# Substitutions in a minibinder against a SiaC family protein

The target was a bacterial SiaC family regulatory phosphoprotein domain-containing protein.

Target sequence: MYPDKLHIEPTKRTPWIMLEHGRIFIMGRSIIDNPSIFYESIHKWITEYIKDRQGKTRIELGFDFINSGSTKWLYILLRELSGLDNLSHHTAVTWYYEEGDEDMSDLGHIIKSLMECSFRIVKVDYMNDDLYKSILSRPL

Starting binder sequence: MGDLQEMYAEAKGDDNPTPEEVLDFIFDNKVIYSEEKLRRRFREDFGFESDEEADRVFDAVLRRRQ

Predicted structure:
């Protein structure tokens, strides 16, 4: 019914990925020369996930650095997730950005303007592993 | 080795880049950045004698790329 959990460990150029029933978590850094190779498996997972989705999905997003090629994929993934939910209560997005990072805040607002679901933009002191671990440790 | 240097090494296989090479990589990859944040990370990553030295190098790269 739902696809198996997909977990990808982060690198210095690629984000931490946790995809599971009820949670989509993409955190860290995405500076990838050919992002389609990296994001295609994530896109396939999401396509299978949304076919049978009945509950709420919590989407947690945040980047210390991201390149424009990666942002195009992020938009593709989010449009797929929101396109099956005409009622905002099925999907909730949180976009985290570091205090003083105006470009990352602006990116969050641009993406928010293109979504029809609940979408929060949350400022944090630091975008780092401790934050990411704390977010991922929250119960579903 | 600093965080941006490690990122460069992972991408290019060169673990001893110049500060200018790391900045060029970031700009060539069209990274979305707040200038204030990138300057801070750049200052922290390389062993500059002062913030002013790091800023001069950063400014020189920006000017060259205009």
């Amino acid at each position: 019914m739902y696809p198996d959990k997909l977990h990808i460990e982060p690198t210095k150029r690629t984000p931490w990925i946790m995809l599971e029933h009820g949670r989509i978590f993409i955190m860290g850094r995405s500076i990838i020369d050919n992002p389609s190779i990296f994001y295609e498996s994530i896109h396939k997972w999401i396509t299978e996930y949304i076919k049978d989705r009945q509950g709420k999905t919590r989407i947690e997003l945040g980047f210390d650095f991201i390149n424009s090629g990666s942002t195009k994929w992020l938009y593709i993934l989010l449009r797929e997730l929101s396109g099956l939910d005409n009622l905002s209560h099925h999907t909730a997005v949180t976009w985290y950005y570091e205090e003083g990072d105006e470009d990352m805040s602006d990116l969050g607002h641009i993406i928010k303007s293109l979504m029809e679901c609940s979408f929060r933009i949350v400022k944090v002191d630091y975008m780092n592993d401790d934050l990411y671990k704390s977010i991922l440790s929250r119960p579903l | 080795m600093g965080d941006l240097q490690e990122m460069y090494a992972e991408a290019k296989g060169d673990d001893n880049p110049t500060p200018e090479e790391v900045l060029d990589f970031i700009f060539d990859n069209k990274v979305i950045y707040s200038e204030e944040k990138l300057r801070r990370r750049f200052r922290e990553d390389f062993g500059f004698e002062s913030d002013e030295e790091a800023d001069r190098v950063f400014d020189a790269v920006l000017r060259r790329r205009q």

All structures and binding effects described here were computed and are not experimental findings.

## Helix 1 and the central loop

The binder substitution K12Y was predicted to weaken the interaction with the target. Neither lysine nor tyrosine at this helix 1 position kept a steady contact, although binder Met7 lost its packing against target Arg13, and binder Lys37 against target Asp64. The cost was presumably indirect, and the starting design remained the current lead.

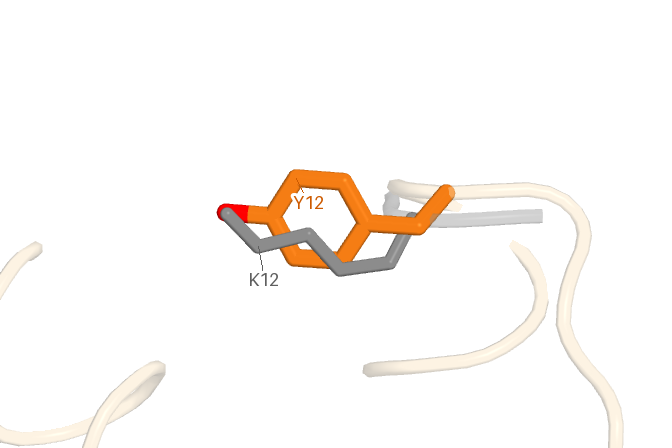
Binder substitution K12Y, with the old side chain gray and the new one orange; target residues, blue in close-ups, are here too distant to be drawn. These views use one predicted model apiece and draw its polar contacts as dashes; the text counts only contacts that most of the models share.

The D3E variant underperformed the current lead in predicted binding. In helix 1, Asp3 had formed salt bridges with target Lys12 and Arg29. Glutamate kept only the bridge to Arg29 and still lay near the like-charged target Asp64, which now paired with binder Lys37. Since the charge was conserved, the shorter acid probably fitted better between the basic residues.

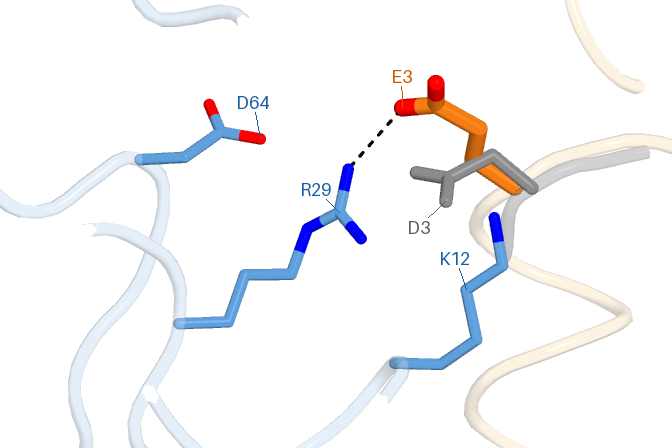
Binder substitution D3E with target Lys12, Arg29 and Asp64.

Together, E10S, K30R and I32R strengthened predicted binding, and this variant became the current lead. In the binder's central loop, Arg32 preserved isoleucine's backbone hydrogen bond to target Ile66 and its packing, while adding a salt bridge with target Asp103 and packing against target Leu107. Arginine plausibly suited this mixed surface because it carries a charge on a long aliphatic stem. Binder Arg30 kept the backbone bond to target Ser68.

In helix 1, Ser10 gave up glutamate's contacts with target Thr11 and Lys12, and held target Arg13 by hydrogen bonds in place of a salt bridge. Binder Arg41 and Glu44 also reached target Tyr126. The gain could not be assigned to any one substitution.

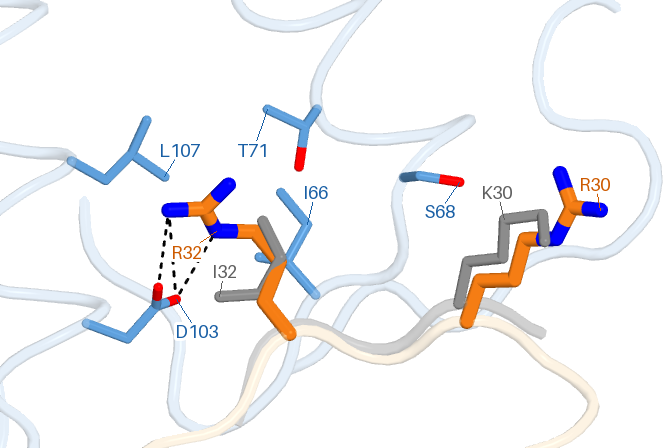
Binder substitutions I32R and K30R with target Ile66, Ser68, Thr71, Asp103 and Leu107.

## The interface margin: helices 3 and 4

When E36K was introduced, predicted affinity fell sharply. Glu36 in helix 3 had only grazed target Gly100, and lysine found no lasting partner. Binder Arg32 gained packing against target Met104, but binder Ser34 lost its packing against target Asp101, and binder Arg41 released target Tyr126. These shifts did not clearly account for so large a penalty.

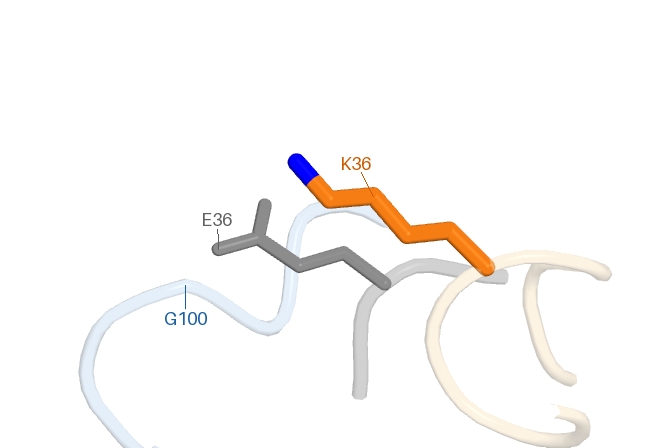
Binder substitution E36K beside target Gly100.

The predicted effect of L62K was to weaken the interaction. Position 62 in helix 4 had no stable contact with the target as either leucine or lysine, and the rest of the interface was unchanged, so the contacts offered no explanation.

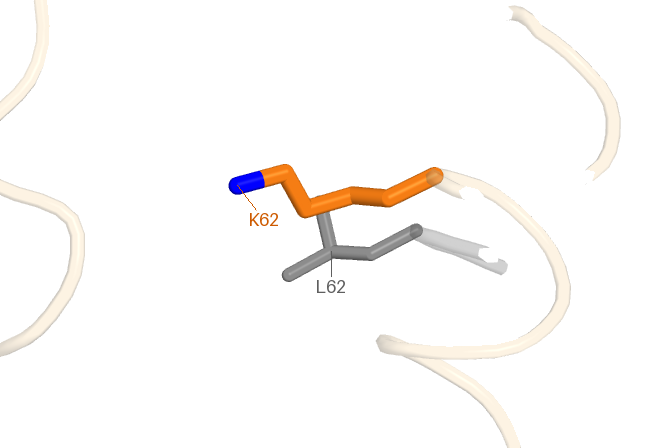
Binder substitution L62K, with no target residue near enough to be drawn.

With D45S, the binder fell far short of the current lead in modelled binding. Neither residue at this helix 3 position engaged the target. Binder Met7, Ser10 and Phe25 gained packing, but binder Arg32 lost its salt bridge to target Asp103, binder Ser34 its packing against target Asp101, and binder Arg41 its hydrogen bond to target Tyr126. In this background, the substitution appeared to unsettle the interface indirectly.

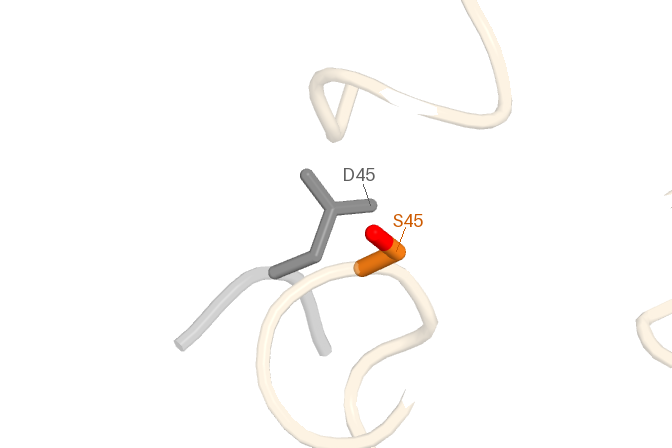
Binder substitution D45S, with no target residue in drawing range.

The combination of E36K, A54F and L62K strengthened predicted binding and was carried forward. Binder Lys36 only brushed target Gly100, and positions 54 and 62 in helix 4 remained without steady contacts. Binder Phe25 now packed against target Ile31, and the backbone of binder Asn29 bonded to target Asn67, although the losses seen with E36K alone recurred.

Both lysine substitutions had been unfavorable singly. Phe54 may have altered the binder's internal packing so as to accommodate them, but A54F was never examined alone.

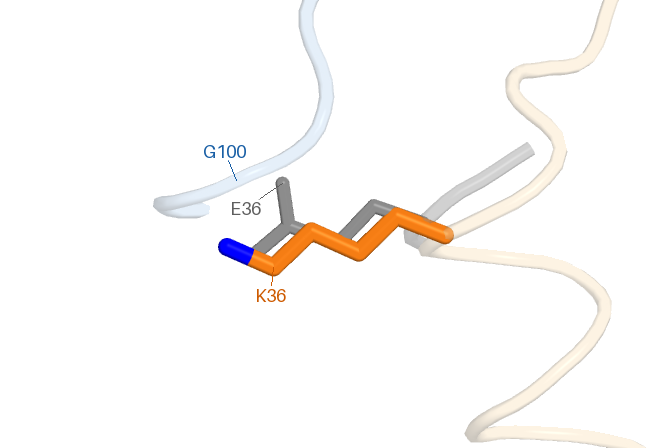
Binder substitution E36K in the combined variant, beside target Gly100.

## The charged contacts of helices 1 and 3

When E6F, K36R and R41K were introduced together, predicted affinity dropped steeply. Binder Phe6 still lay against target Lys12 but could not form glutamate's salt bridge, while binder Arg36 packed more closely against target Gly100. In helix 3, Lys41 stayed on target Phe65 but lost arginine's salt bridge to target Asp64. Positive charge alone may therefore have been insufficient at position 41, though the accompanying substitutions left this uncertain.

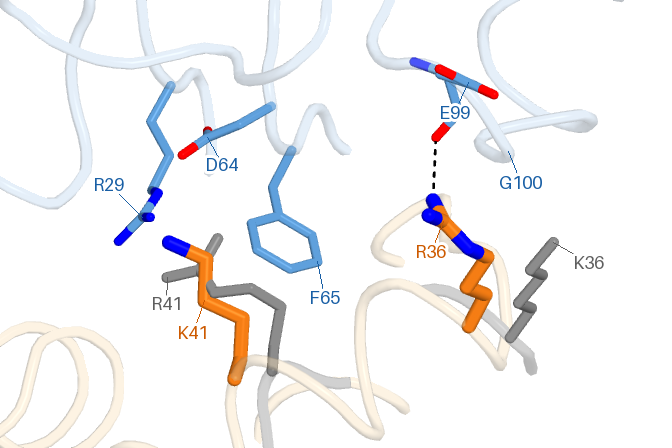
Binder substitutions R41K and K36R with target Arg29, Asp64, Phe65, Glu99 and Gly100.

The main consequence of E6R, A11M and R40A was a much weaker predicted interaction. Binder Arg6 placed a positive side chain against target Lys12, which lost its salt bridges to binder positions 3 and 6. Binder Met11 packed against target Arg13 as alanine had, but with greater bulk, and shortening binder Arg40 removed its bridge to target Glu98. Lost charge pairing and crowding were both possible causes.

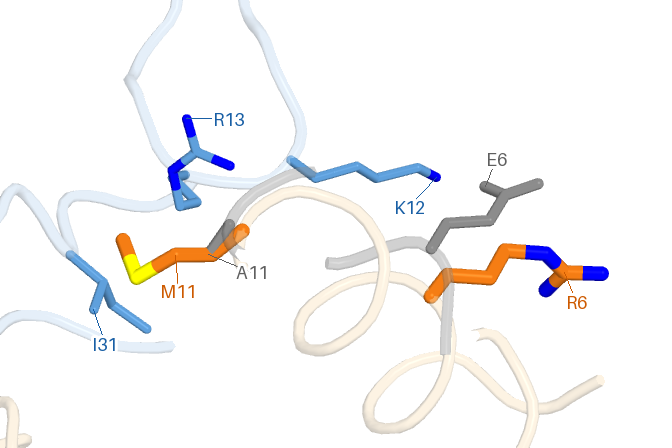
Binder substitutions A11M and E6R with target Lys12, Arg13 and Ile31.

The variant carrying S10E, R32L and R41E was predicted to underperform the current lead by a wide margin. Binder Glu10 packed against target Lys12 and lost serine's hydrogen bonds to target Arg13. Binder Leu32 exchanged the salt bridge with target Asp103 for added packing against target Ile66 and Met104. Binder Glu41 paired with target Arg29, which binder Asp3 relinquished, and brought a negative charge close to target Asp64. This charge reversal was a plausible cause, although the variant did not isolate it.

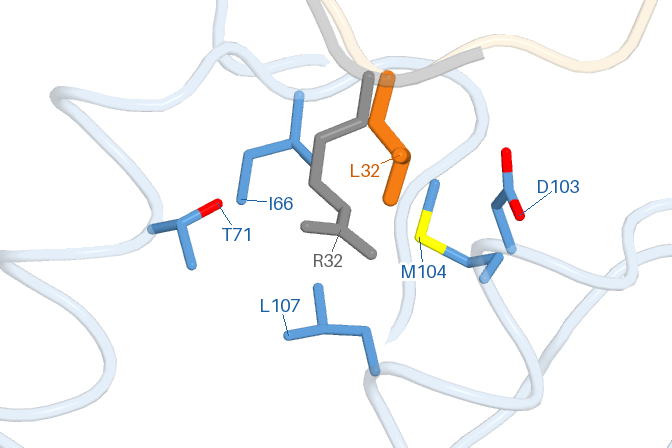
Binder substitution R32L with target Ile66, Thr71, Asp103, Met104 and Leu107.

R41L alone greatly weakened predicted binding. Binder Arg41 had paired with target Asp64 and rested on target Phe65, despite the nearby positive charge of target Arg29. The leucine variant could not be placed reliably on the target, so its contacts were unknown. A purely hydrophobic side chain apparently could not replace arginine's combination of reach, charge and packing.

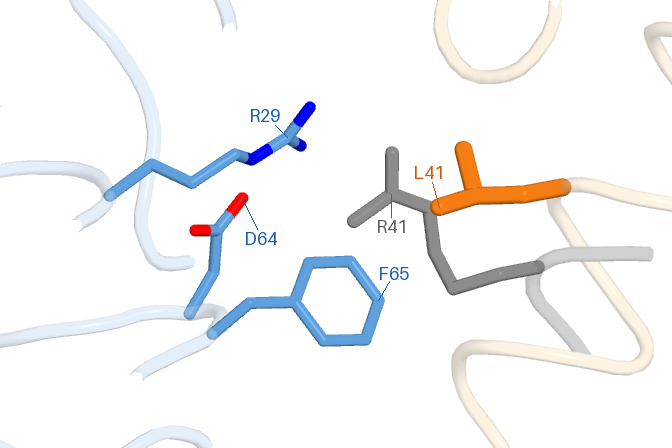
Binder substitution R41L with target Arg29, Asp64 and Phe65.

When the binder received D3Y, A11D and S34D, computed affinity fell markedly. Binder Tyr3 traded aspartate's salt bridges for packing against target Arg29 and Phe65 and a hydrogen bond to target Asp64. Binder Asp11 formed a salt bridge with target Arg13, but binder Ser10 lost its hydrogen bonds to that residue. In the loop, Asp34 made closer contact than serine had, at the price of setting an acid beside target Asp101 and Glu102. Repulsion and lost polar bonds may have outweighed the new contacts.

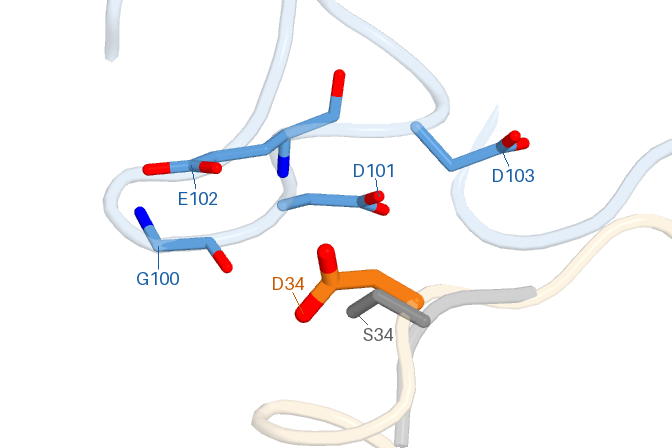
Binder substitution S34D with target Gly100, Asp101, Glu102 and Asp103.

The finding for E6D was that it left the predicted interaction about the same. The shorter acid still packed against target Lys12 but no longer formed a salt bridge with it. That bridge therefore seemed dispensable, and its loss alone was unlikely to explain the earlier variants containing E6F or E6R. The current lead retained Glu6.

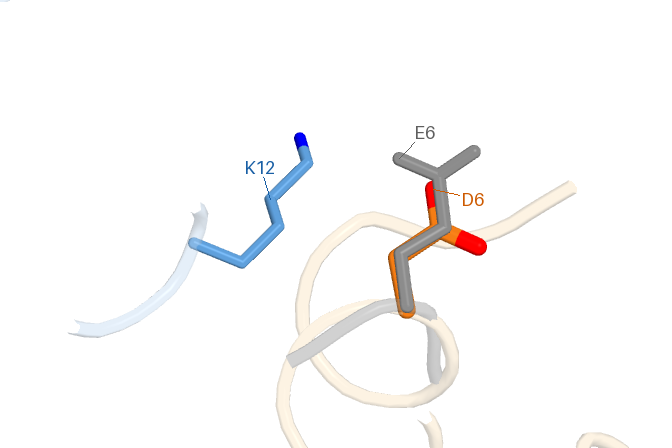
Binder substitution E6D beside target Lys12.

Assessed alone, A11Q left the binder far behind the current lead in predicted binding. Binder Ala11 had packed against target Arg13, whereas the glutamine variant yielded no dependable bound arrangement. Together with the variants containing methionine or aspartate here, this suggested that the site had room only for a small side chain.

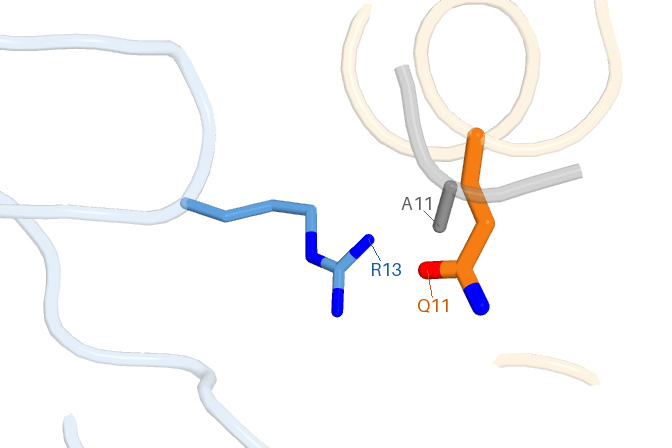
Binder substitution A11Q beside target Arg13.

## The central loop and its flanking helices

F25L, R32L and K62L together left predicted binding essentially unchanged and were not adopted. In helix 2, Leu25 lost phenylalanine's contact with target Ile31, while binder position 62 remained out of contact. Binder Leu32 kept the backbone bond to target Ile66 and packed against target Ile66, Asp103, Met104 and Leu107. This broader packing, with new contacts from binder Leu4, Met7 and Ser34, may have offset the lost salt bridge to target Asp103.

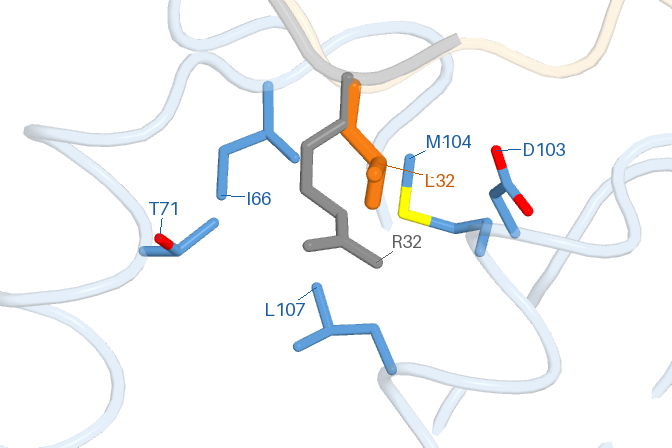
Binder substitution R32L among target Ile66, Thr71, Asp103, Met104 and Leu107.

When Y33L was placed in the loop, predicted affinity fell substantially. Tyrosine and leucine both made only glancing contact with target Asp103, which gained a hydrogen bond from the backbone of binder Ser34 and lost its packing with binder Arg32. These modest changes explained little. The aromatic ring may instead have supported the shape of the loop.

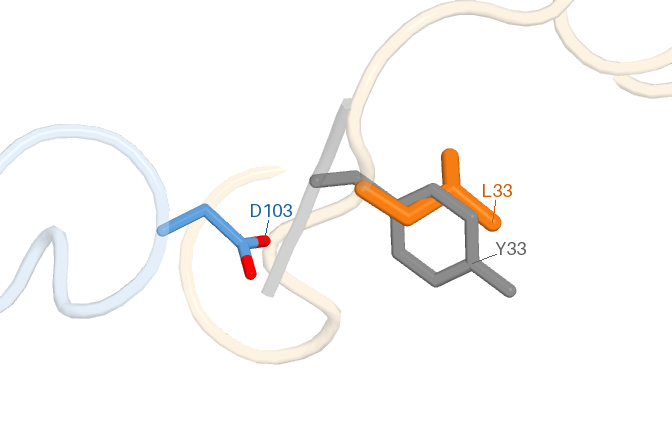
Binder substitution Y33L beside target Asp103.

The result of D45S, now made in the current lead, was a stronger predicted interaction, and the substitution was kept. Position 45 again made no steady contact. Elsewhere, binder Met7 packed against target Arg29, the backbone of binder Arg30 gained a hydrogen bond to target Ser68, and binder Ser34 bonded to target Asp101. The same substitution had been strongly unfavorable before E36K, A54F and L62K were adopted, so its apparently indirect effect depended on the surrounding sequence.

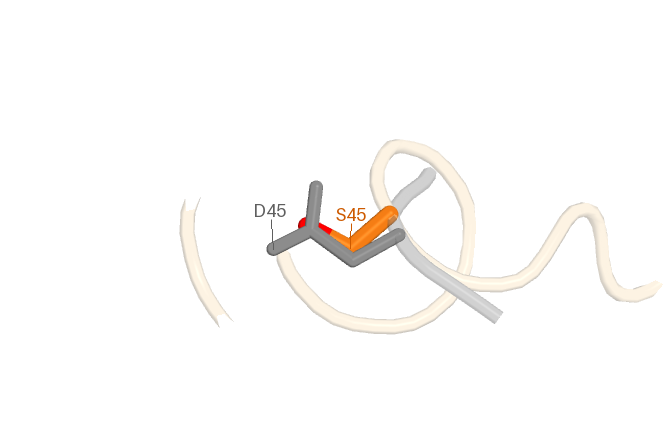
Binder substitution D45S, with no target residue close enough to be shown.

The variant combining Y33L, R40H and R41V greatly underperformed the new lead in predicted binding. In that lead, binder Arg40 formed salt bridges with target Glu98 and Asp125, binder Arg41 did so with target Asp64 and Glu98, and both packed against target Tyr126. No trustworthy complex emerged for the variant. Histidine and valine were unlikely to reproduce this network, and Y33L had already been costly alone.

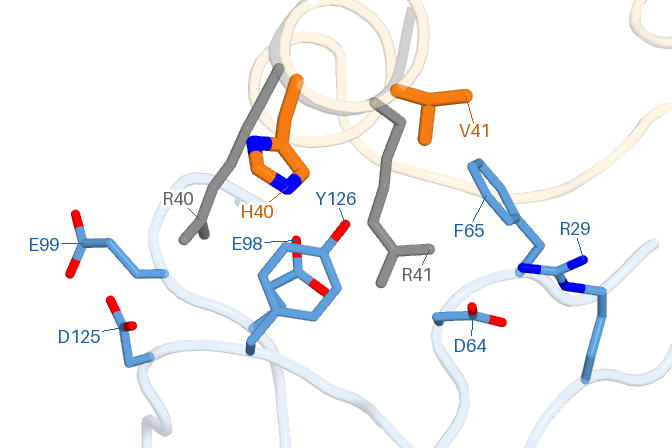
Binder substitutions R41V and R40H, laid onto the earlier design's pose, with target Arg29, Asp64, Phe65, Glu98, Glu99, Asp125 and Tyr126.

R41E by itself severely weakened predicted binding. Glutamate kept the packing against target Phe65 but lost arginine's salt bridges to target Asp64 and Glu98 and its hydrogen bonds to target Tyr126 and the Met127 backbone. It again took over target Arg29 from binder Asp3 while lying near target Asp64. The target's acids thus appeared to matter more at this site than its neighboring arginine.

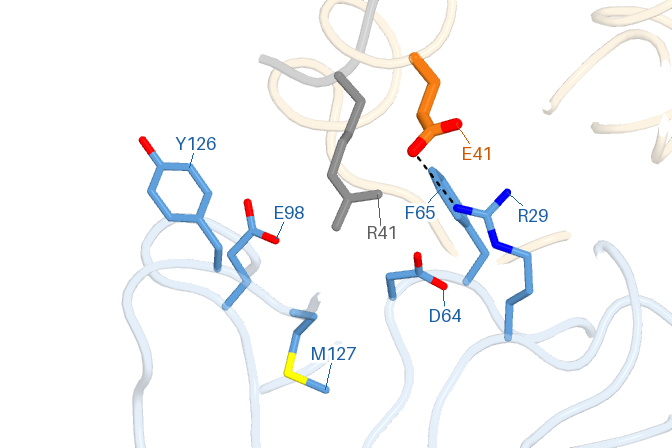
Binder substitution R41E with target Arg29, Asp64, Phe65, Glu98, Tyr126 and Met127.

## The interface as a whole

The best design carried E10S, K30R, I32R, E36K, D45S, A54F and L62K. It was predicted to bind far better than the starting design, and its interface was modelled with confidence.

Final binder sequence: MGDLQEMYASAKGDDNPTPEEVLDFIFDNRVRYSEKKLRRRFRESFGFESDEEFDRVFDAVKRRRQ

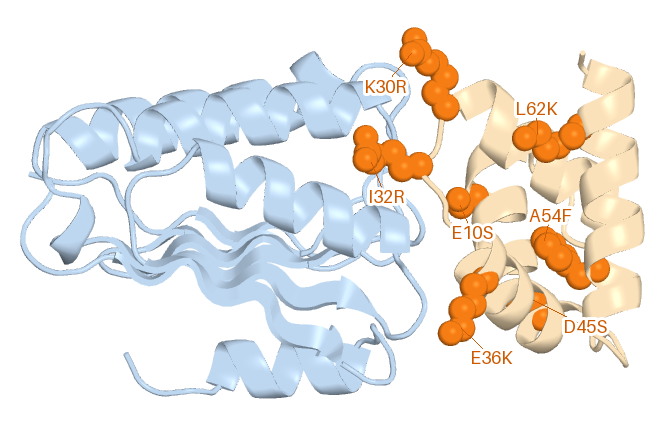
The final complex, with the target pale blue, the binder pale orange and side chains that differ from the start as orange spheres.

The predictions favored a basic face on helix 3, with binder Lys37, Arg40 and Arg41 meeting target Asp64, Glu98, Asp101 and Asp125. The evidence was strongest for Arg41, since every variant that replaced it fared far worse. Binder Val31 and Leu38 supplied hydrophobic packing against target Phe65 although, like Lys37, they were never varied.

In the central loop, the favored designs kept backbone hydrogen bonds from positions 30 and 32 to target Ser68 and Ile66. Position 32 accepted arginine or, in one combination, leucine, both of which reached target Leu107, and it was followed by tyrosine at 33 and a small, neutral serine at 34. In helix 1, the predictions favored Asp3 between target Lys12 and Arg29, either acid at position 6, and the small Ser10 and Ala11 against target Arg13.

The predictions argued against enlarging binder Ala11, lengthening Asp3, removing the ring of Tyr33, replacing Arg41 or placing tyrosine at position 12 and, less certainly, against an acid at position 34. Binder Lys36, Ser45 and Lys62 were favored only in a background that also contained Phe54, and would need reassessment in any other sequence.